# A minibinder against a Pseudomonadaceae PAS domain-containing protein

Target sequence: MQRMRGMAPLNTELLLLRCLIRTGESRRVEARLRRLADGFIVSLADVSGQMQWRHYMQASHRSLSNLLDGLPMMVYRCRNNRHWSMEYVSAGCLELTGYPAERLVNSRSLTFDSLIHVEDRDRVWAEVQAGLVERGPFAFKYRLLCADGRHKPVLERGSGIYSENGGVLGLEGVVLELPR

Starting binder, 74 residues: MKKIKFTKEEFLKGAEEYDADILTEEDIKRLEDHGLEAEVPDSWFADGEENGIINAVNYLNAVIILKRLEEEKQ

Predicted starting complex, target first:
């Protein structure tokens, strides 16, 4: 039995377990342990379907990324912050920006905000935030500053990433070069 | 939609948390005229008060910037 230290709120512990049911099948179970004044409440949920879905989503995302390799197109996931902190970028970012993905992902030294032309930064910020309020896709053009010093006109199309309850978790989308 | 009024402390904490200090000195005047308030979806607070406040501050900054950009068109 392996104990995971979760991000669960207030007096709740989360454990992921493997259980055999009467048919011999293995099930993945999330156990929540909540403290009470004179004891605990334990709740159990079968998360086998959630684990399968998670693996499918990861494989689907990877497959899409591979299909888009070779196009001057960047698929991204980032935080909704001043730096547009990248959590993921596709390999296409190299041809698009001149920087490899590892230079952009989780980087404090090369932020995606710094690749947006200074005159476009405020408008891009405002358009993203307005898109989040509208809960719809956003799309806009701007000038991308490439590693070789050139400016590229690009189109970005993206949307917010929302929790099941509608809380804002981040952004995802694509950036692609526009013909002149 | 939920109308949120920020204390100064909440606004500064939100801006600090996301490094969202993108307002110019001139934009600060616009913020003073507008007030520390924003109207955002109720659902933004579903994952906690702090997350909702931070994203609402991001939106308030955008509202102020949009006012400036609109003025610059004229």
């Amino acid at each position: 039995m392996q104990r995971m230290r979760g991000m669960a709120p207030l007096n709740t512990e989360l454990l992921l377990l493997r259980c055999l049911i009467r048919t011999g099948e293995s099930r993945r179970v999330e156990a929540r342990l909540r403290r009470l004044a004179d004891g605990f409440i334990v709740s159990l949920a079968d998360v086998s379907g959630q684990m399968q879905w998670r693996h499918y989503m990861q494989a689907s995302h990877r497959s899409l990324s591979n299909l888009l390799d070779g196009l001057p197109m960047m698929v991204y996931r980032c935080r909704n912050n001043r730096h547009w902190s990248m959590e993921y970028v596709s390999a296409g970012c190299l041809e698009l920006t001149g920087y490899p993905a590892e230079r952009l992902v989780n980087s404090r030294s090369l932020t995606f905000d710094s690749l947006i032309h200074v005159e476009d930064r405020d408008r891009v910020w405002a358009e993203v935030q307005a898109g989040l309020v509208e809960r719809g896709p956003f799309a806009f053009k701007y000038r991308l500053l490439c590693a070789d010093g050139r400016h590229k006109p690009v189109l970005e199309r993206g949307s917010g990433i929302y929790s099941e309850n509608g809380g804002v978790l981040g952004l995802e989308g694509v950036v692609l070069e526009l013909p002149r | 939609m939920k109308k949120i009024k920020f204390t100064k402390e909440e606004f500064l904490k939100g801006a600090e948390e996301y490094d969202a200090d993108i307002l110019t000195e001139e934009d600060i005047k616009r913020l003073e005229d507008h007030g520390l308030e924003a109207e955002v979806p109720d659902s933004w607070f579903a994952d906690g008060e702090e997350n909702g406040i931070i994203n609402a501050v991001n939106y308030l900054n955008a509202v102020i910037i949009l006012k400036r950009l609109e003025e610059e068109k004229q």

The site on this PAS domain-containing protein comprised a helical face from Asp122 to Val133, a loop from Asn80 to His83, and the stretch from Ser163 to Leu169. The binder laid helix 4 along the helical face, with helix 3 near target Val168. No binder here was made or assayed, so all structures and binding effects are predictions.

Each variant changed the running best, initially the starting binder, and was compared with it.

## Helix 4 and the Asn80–His83 loop

The first change, Asn55Pro, replaced a helix 4 residue that hydrogen-bonded to target Asn80 and packed against Val168. Predicted affinity fell sharply, and no reliable binding pose emerged. Proline lacks the side-chain amide and cannot donate a backbone hydrogen bond, so it probably disturbed both contact and helix.

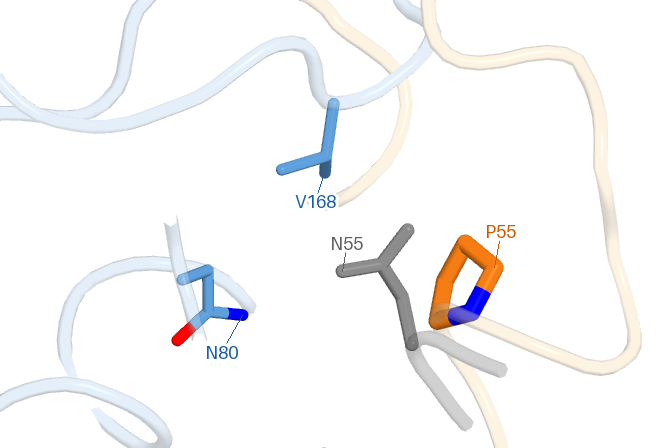
Asn55Pro overlaid on the earlier pose near target Asn80 and Val168, with the old side chain gray, the new one orange and target residues blue. These views use one predicted model apiece and draw its polar contacts as dashes; the text goes by what most predictions agree on, which may be fewer bonds.

Ala62Ser altered a small helix 4 residue resting against target Ala126 and Gln129. It was superior by the score and became the running best. Serine kept the same partners, so the contacts did not explain the gain, though a small hydroxyl may suit the polar neighborhood of Gln129.

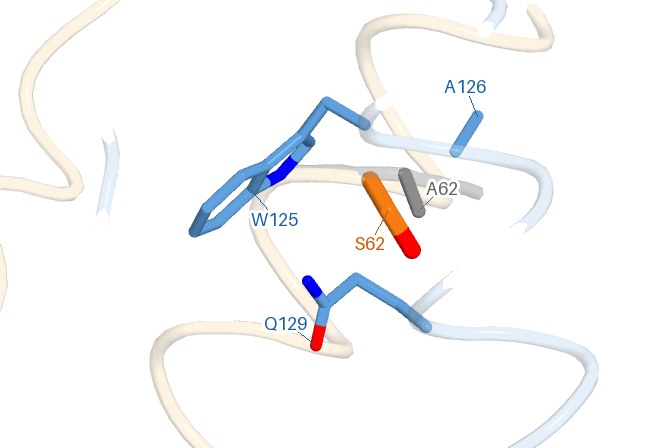
Ala62Ser beside target Trp125, Ala126 and Gln129.

Glu50Asp + Ile53Ala shortened two helix 4 residues without consistent target contacts. Predicted affinity was essentially unchanged, and the pair was not kept. Neither new residue engaged the target, which may explain the tolerance, although binder Ala20 lost its packing against target Trp125.

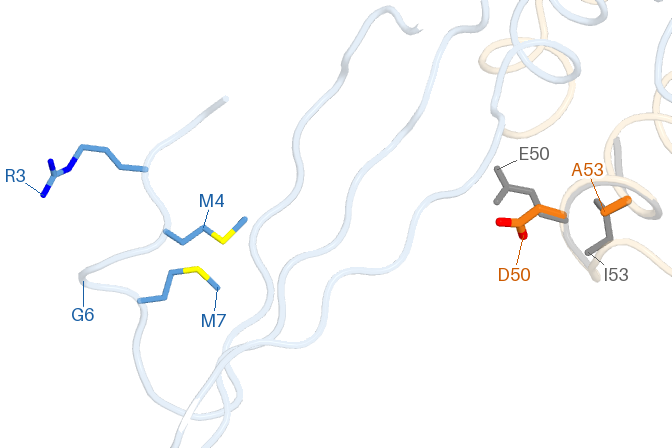
Glu50Asp + Ile53Ala with target Arg3, Met4, Gly6 and Met7.

Asp19Leu + Arg68Glu came next. Binder loop residue Asp19 lay against target His83 and shared a backbone hydrogen bond with Arg82, while Arg68 in helix 4 formed a salt bridge with target Asp122. The variant was far inferior by the score and could not be placed with confidence. Glutamate would be expected to repel Asp122, but losing Asp19 may also have mattered.

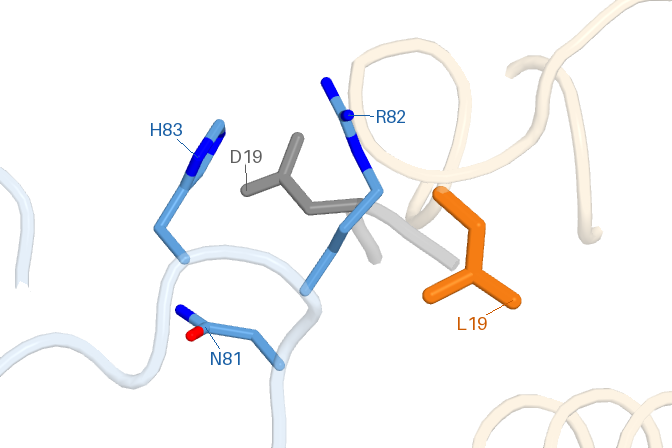
Asp19Leu overlaid on the earlier pose near target Asn81, Arg82 and His83.

## Around Val168 and the edges of the site

Asn51Leu removed a helix 4 amide that hydrogen-bonded to the backbone of target Val168. Predicted affinity dropped steeply, with no dependable pose. Leucine is similar in size but cannot make that bond, suggesting that polarity mattered here.

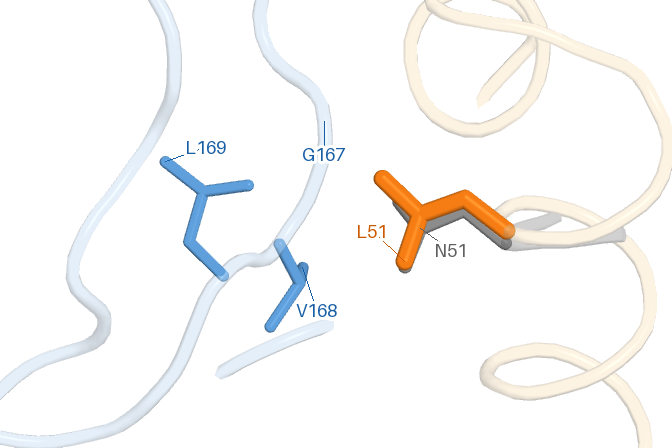
Asn51Leu beside target Gly167, Val168 and Leu169.

Glu17Arg reversed a charge in helix 1, at a residue with no persistent target contact. By the score, it was far inferior. Arginine found no stable partner either, but binder Asp19 lost its backbone bond to target Arg82, and binder Ala20 left target Trp125. The effect was probably indirect, through the neighboring binder loop.

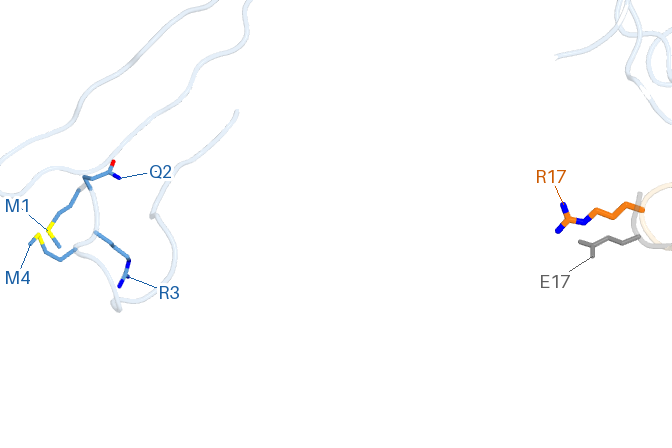
Glu17Arg with target Met1, Gln2, Arg3 and Met4.

In Lys13Met + Trp44Phe, the helix 1 lysine had no regular target contact, whereas the helix 3 tryptophan nestled against target Leu132, Val133 and Val168. Predicted affinity fell greatly, and the binding mode became uncertain. A smaller ring may have underfilled this hydrophobic patch, though a contribution from Lys13Met could not be excluded.

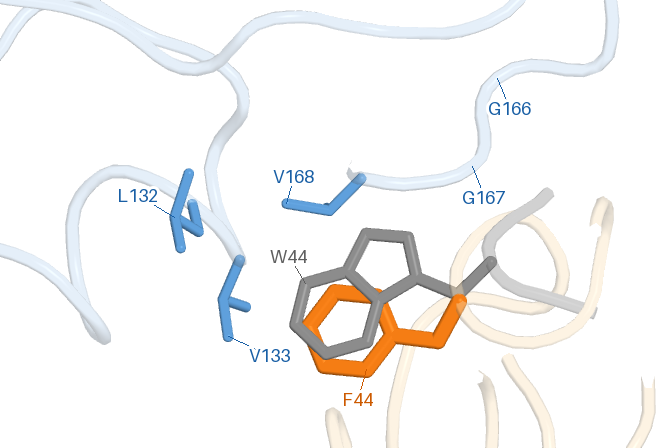
Trp44Phe among target Leu132, Val133, Gly166, Gly167 and Val168.

Leu69Gln put an amide where helix 4 packed against target Asp122 and Arg123. This proved far inferior by the score. Glutamine only grazed Asp122; binder Ala20 also lost target Trp125, and binder Asp47 lost a hydrogen bond to target Asn165. Leucine probably suited the nonpolar stems of the charged side chains better.

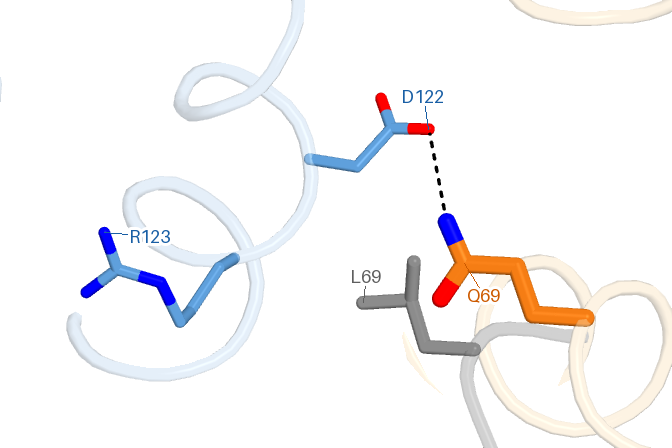
Leu69Gln beside target Asp122 and Arg123.

Tyr18Thr + Ile53Met changed a helix 1 tyrosine that just brushed target Asn81 and a helix 4 isoleucine with no lasting contact. Predicted affinity rose, and this became the running best, retaining Ser62. Thr18 packed against Asn81 and took over the backbone bond to target Arg82 from binder Asp19, while binder Ala20 gained packing against Arg82. The smaller threonine may have let this segment settle closer. Met53 made no consistent contact, but the two changes were not separated.

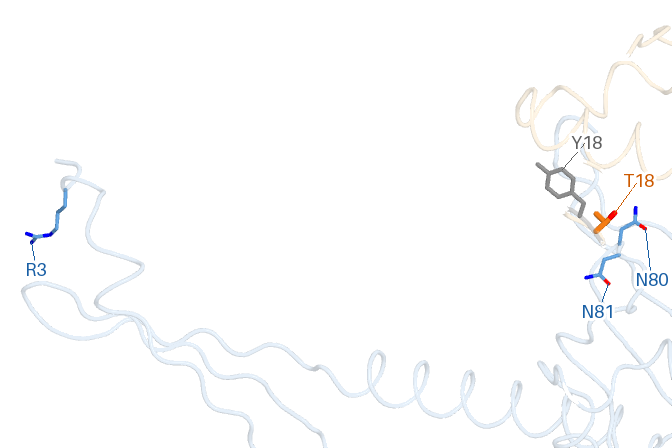
Tyr18Thr with target Arg3, Asn80 and Asn81.

## The Ser163–Val168 loop

Asp47Phe replaced a binder loop residue that hydrogen-bonded to target Ser163. The fall in predicted affinity was large, and no convincing pose remained. Phenylalanine cannot supply that bond and may have crowded the target loop.

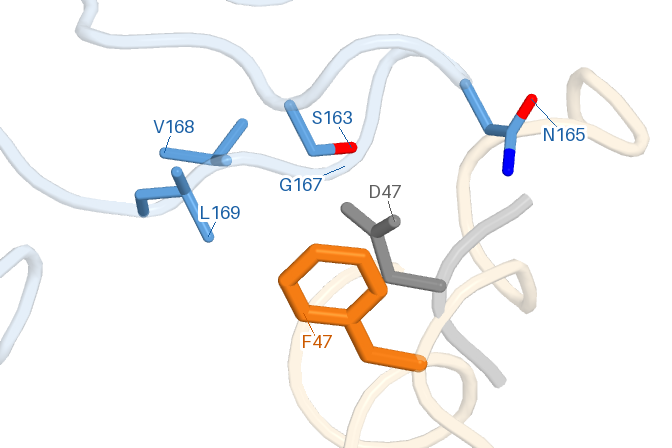
Asp47Phe near target Ser163, Asn165, Gly167, Val168 and Leu169.

Ser43His + Asn51Tyr enlarged two polar residues. Ser43 in helix 3 packed against target Gly166, hydrogen-bonded to its backbone and shared a backbone bond with Gly167; Asn51 bonded to the target's Val168 backbone. The pair was far inferior by the score and lacked a trustworthy pose. Rings probably fitted poorly so close to the target's main chain, though either change could have been responsible.

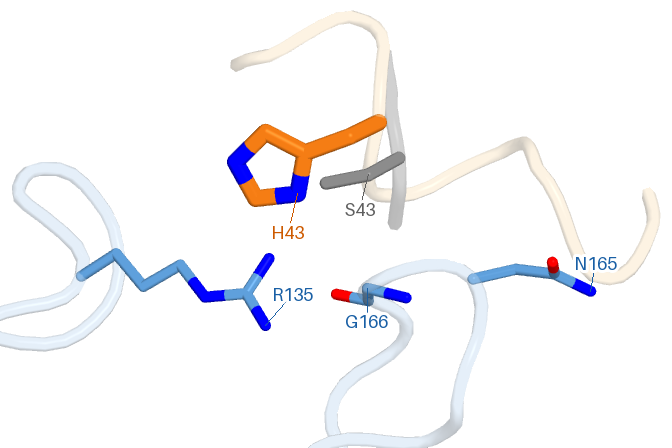
Ser43His beside target Arg135, Asn165 and Gly166.

## The Asp122–Val133 helical face

Ile65Gln changed a helix 4 residue lying against target Asp122. Predicted affinity fell heavily, leaving the pose unresolved. Although glutamine could in principle bond to aspartate, isoleucine's compact, nonpolar shape apparently served better.

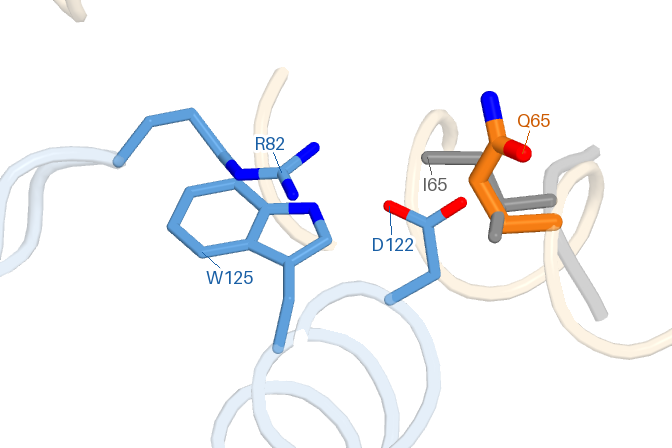
Ile65Gln overlaid on the earlier pose near target Arg82, Asp122 and Trp125.

Val40Asp + Asn61Trp altered a strand 2 valine that lightly touched target Val133 and a helix 4 asparagine hydrogen-bonded to target Trp125. The result was far inferior by the score, without a credible placement. Charge beside a hydrophobic patch, bulk in place of a hydrogen bond, or both could have caused this.

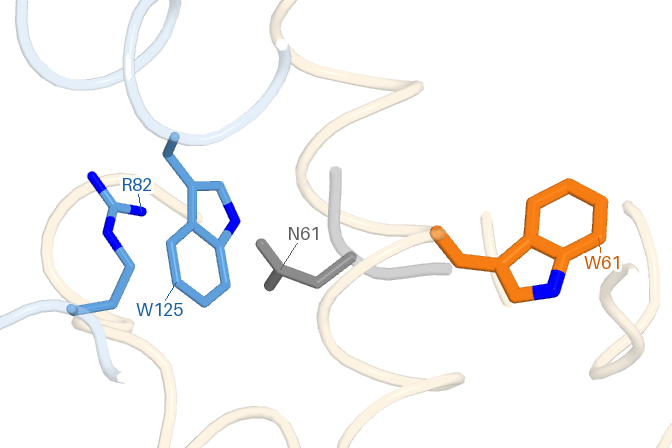
Asn61Trp overlaid on the earlier pose near target Arg82 and Trp125.

Ile65Met + Leu69Ile exchanged hydrophobic residues that both packed against target Asp122, with Leu69 also reaching Arg123. Predicted affinity fell, though less than with glutamine at either position. Both replacements kept their partners, so the contacts offered no explanation; side-chain shape may have mattered.

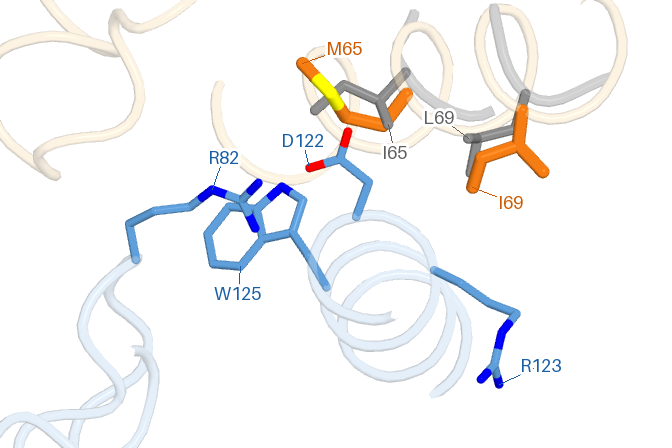
Ile65Met + Leu69Ile with target Arg82, Asp122, Arg123 and Trp125.

Trp44Phe + Asn58His changed the tryptophan on target Leu132, Val133 and Val168, plus a helix 4 asparagine that bonded to the target's Asn80 backbone and leaned on Trp125. Predicted affinity declined sharply, and no pose was dependable. Both variants containing Phe44 thus fared poorly, casting suspicion on it, but histidine may also have disrupted the bond to Asn80.

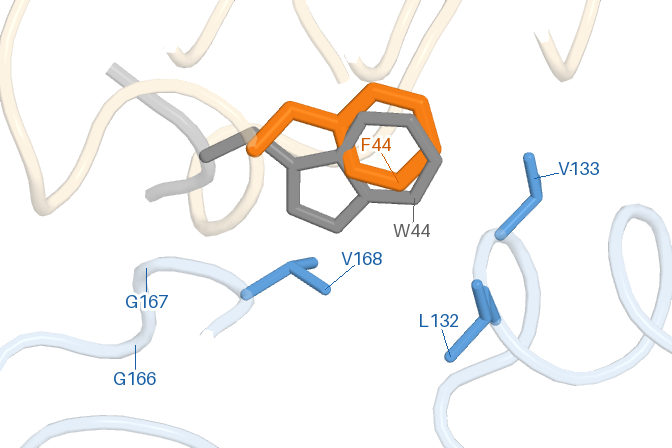
Trp44Phe overlaid on the earlier pose near target Leu132, Val133, Gly166, Gly167 and Val168.

Asn61Leu changed only the binder's hydrogen-bond partner for target Trp125. It was far inferior by the score. Leucine scarcely reached Trp125, while binder Thr18 and Ala20 lost their packing against target Asn81 and Arg82, respectively. The amide's bond probably helped position this side of the interface.

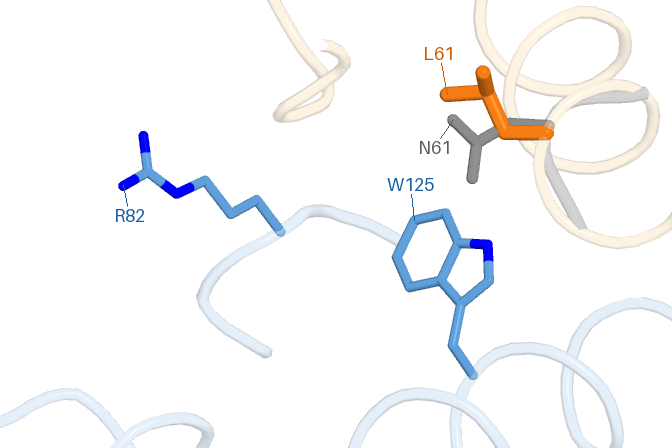
Asn61Leu beside target Arg82 and Trp125.

Arg68Leu + Leu69Arg swapped the helix 4 residue salt-bridged to target Asp122 with its neighbor, which packed against Asp122 and Arg123. Predicted affinity fell a long way, and the pose was uncertain. The swap preserved net charge, but removed the original bridging residue and probably put positive charge near Arg123.

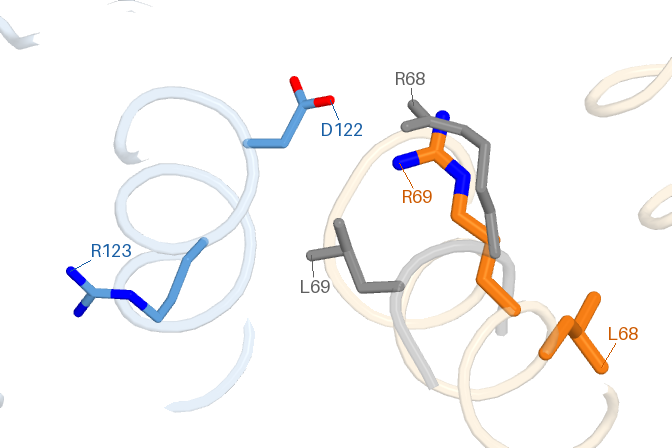
Arg68Leu + Leu69Arg overlaid on the earlier pose near target Asp122 and Arg123.

## What this target wants

The best design overall carried Tyr18Thr + Ile53Met + Ala62Ser. It was far superior to the start by the score, with a confidently predicted interface.

Final binder: MKKIKFTKEEFLKGAEETDADILTEEDIKRLEDHGLEAEVPDSWFADGEENGMINAVNYLNSVIILKRLEEEKQ

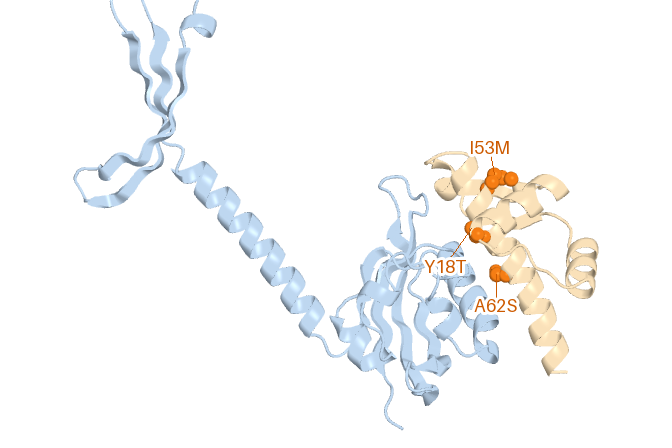
The final complex, with the target pale blue, the binder pale orange and side chains differing from the start as orange spheres.

The predictions favored short polar binder residues along the target's loops: Asp47 for Ser163, Asn51 for the Val168 backbone and Asn55 for Asn80. Binder Ser43 and Asn58 added backbone-directed bonds, although neither was changed alone. Thr18, introduced together with Met53, fitted beside target Asn81.

On the helical face, the predictions favored binder Asn61 bonding to Trp125, a small Ser62 beside Ala126 and Gln129, and hydrophobic Ile65 and Leu69 against the Asp122 end. Paired changes also supported keeping binder Arg68 opposite Asp122 and a large aromatic, Trp44, on target Leu132, Val133 and Val168.

The computed results argued against proline at binder position 55, nonpolar replacements at 47, 51 or 61, glutamine at 65 or 69, and arginine at 17, even though that position made no consistent contact with the target.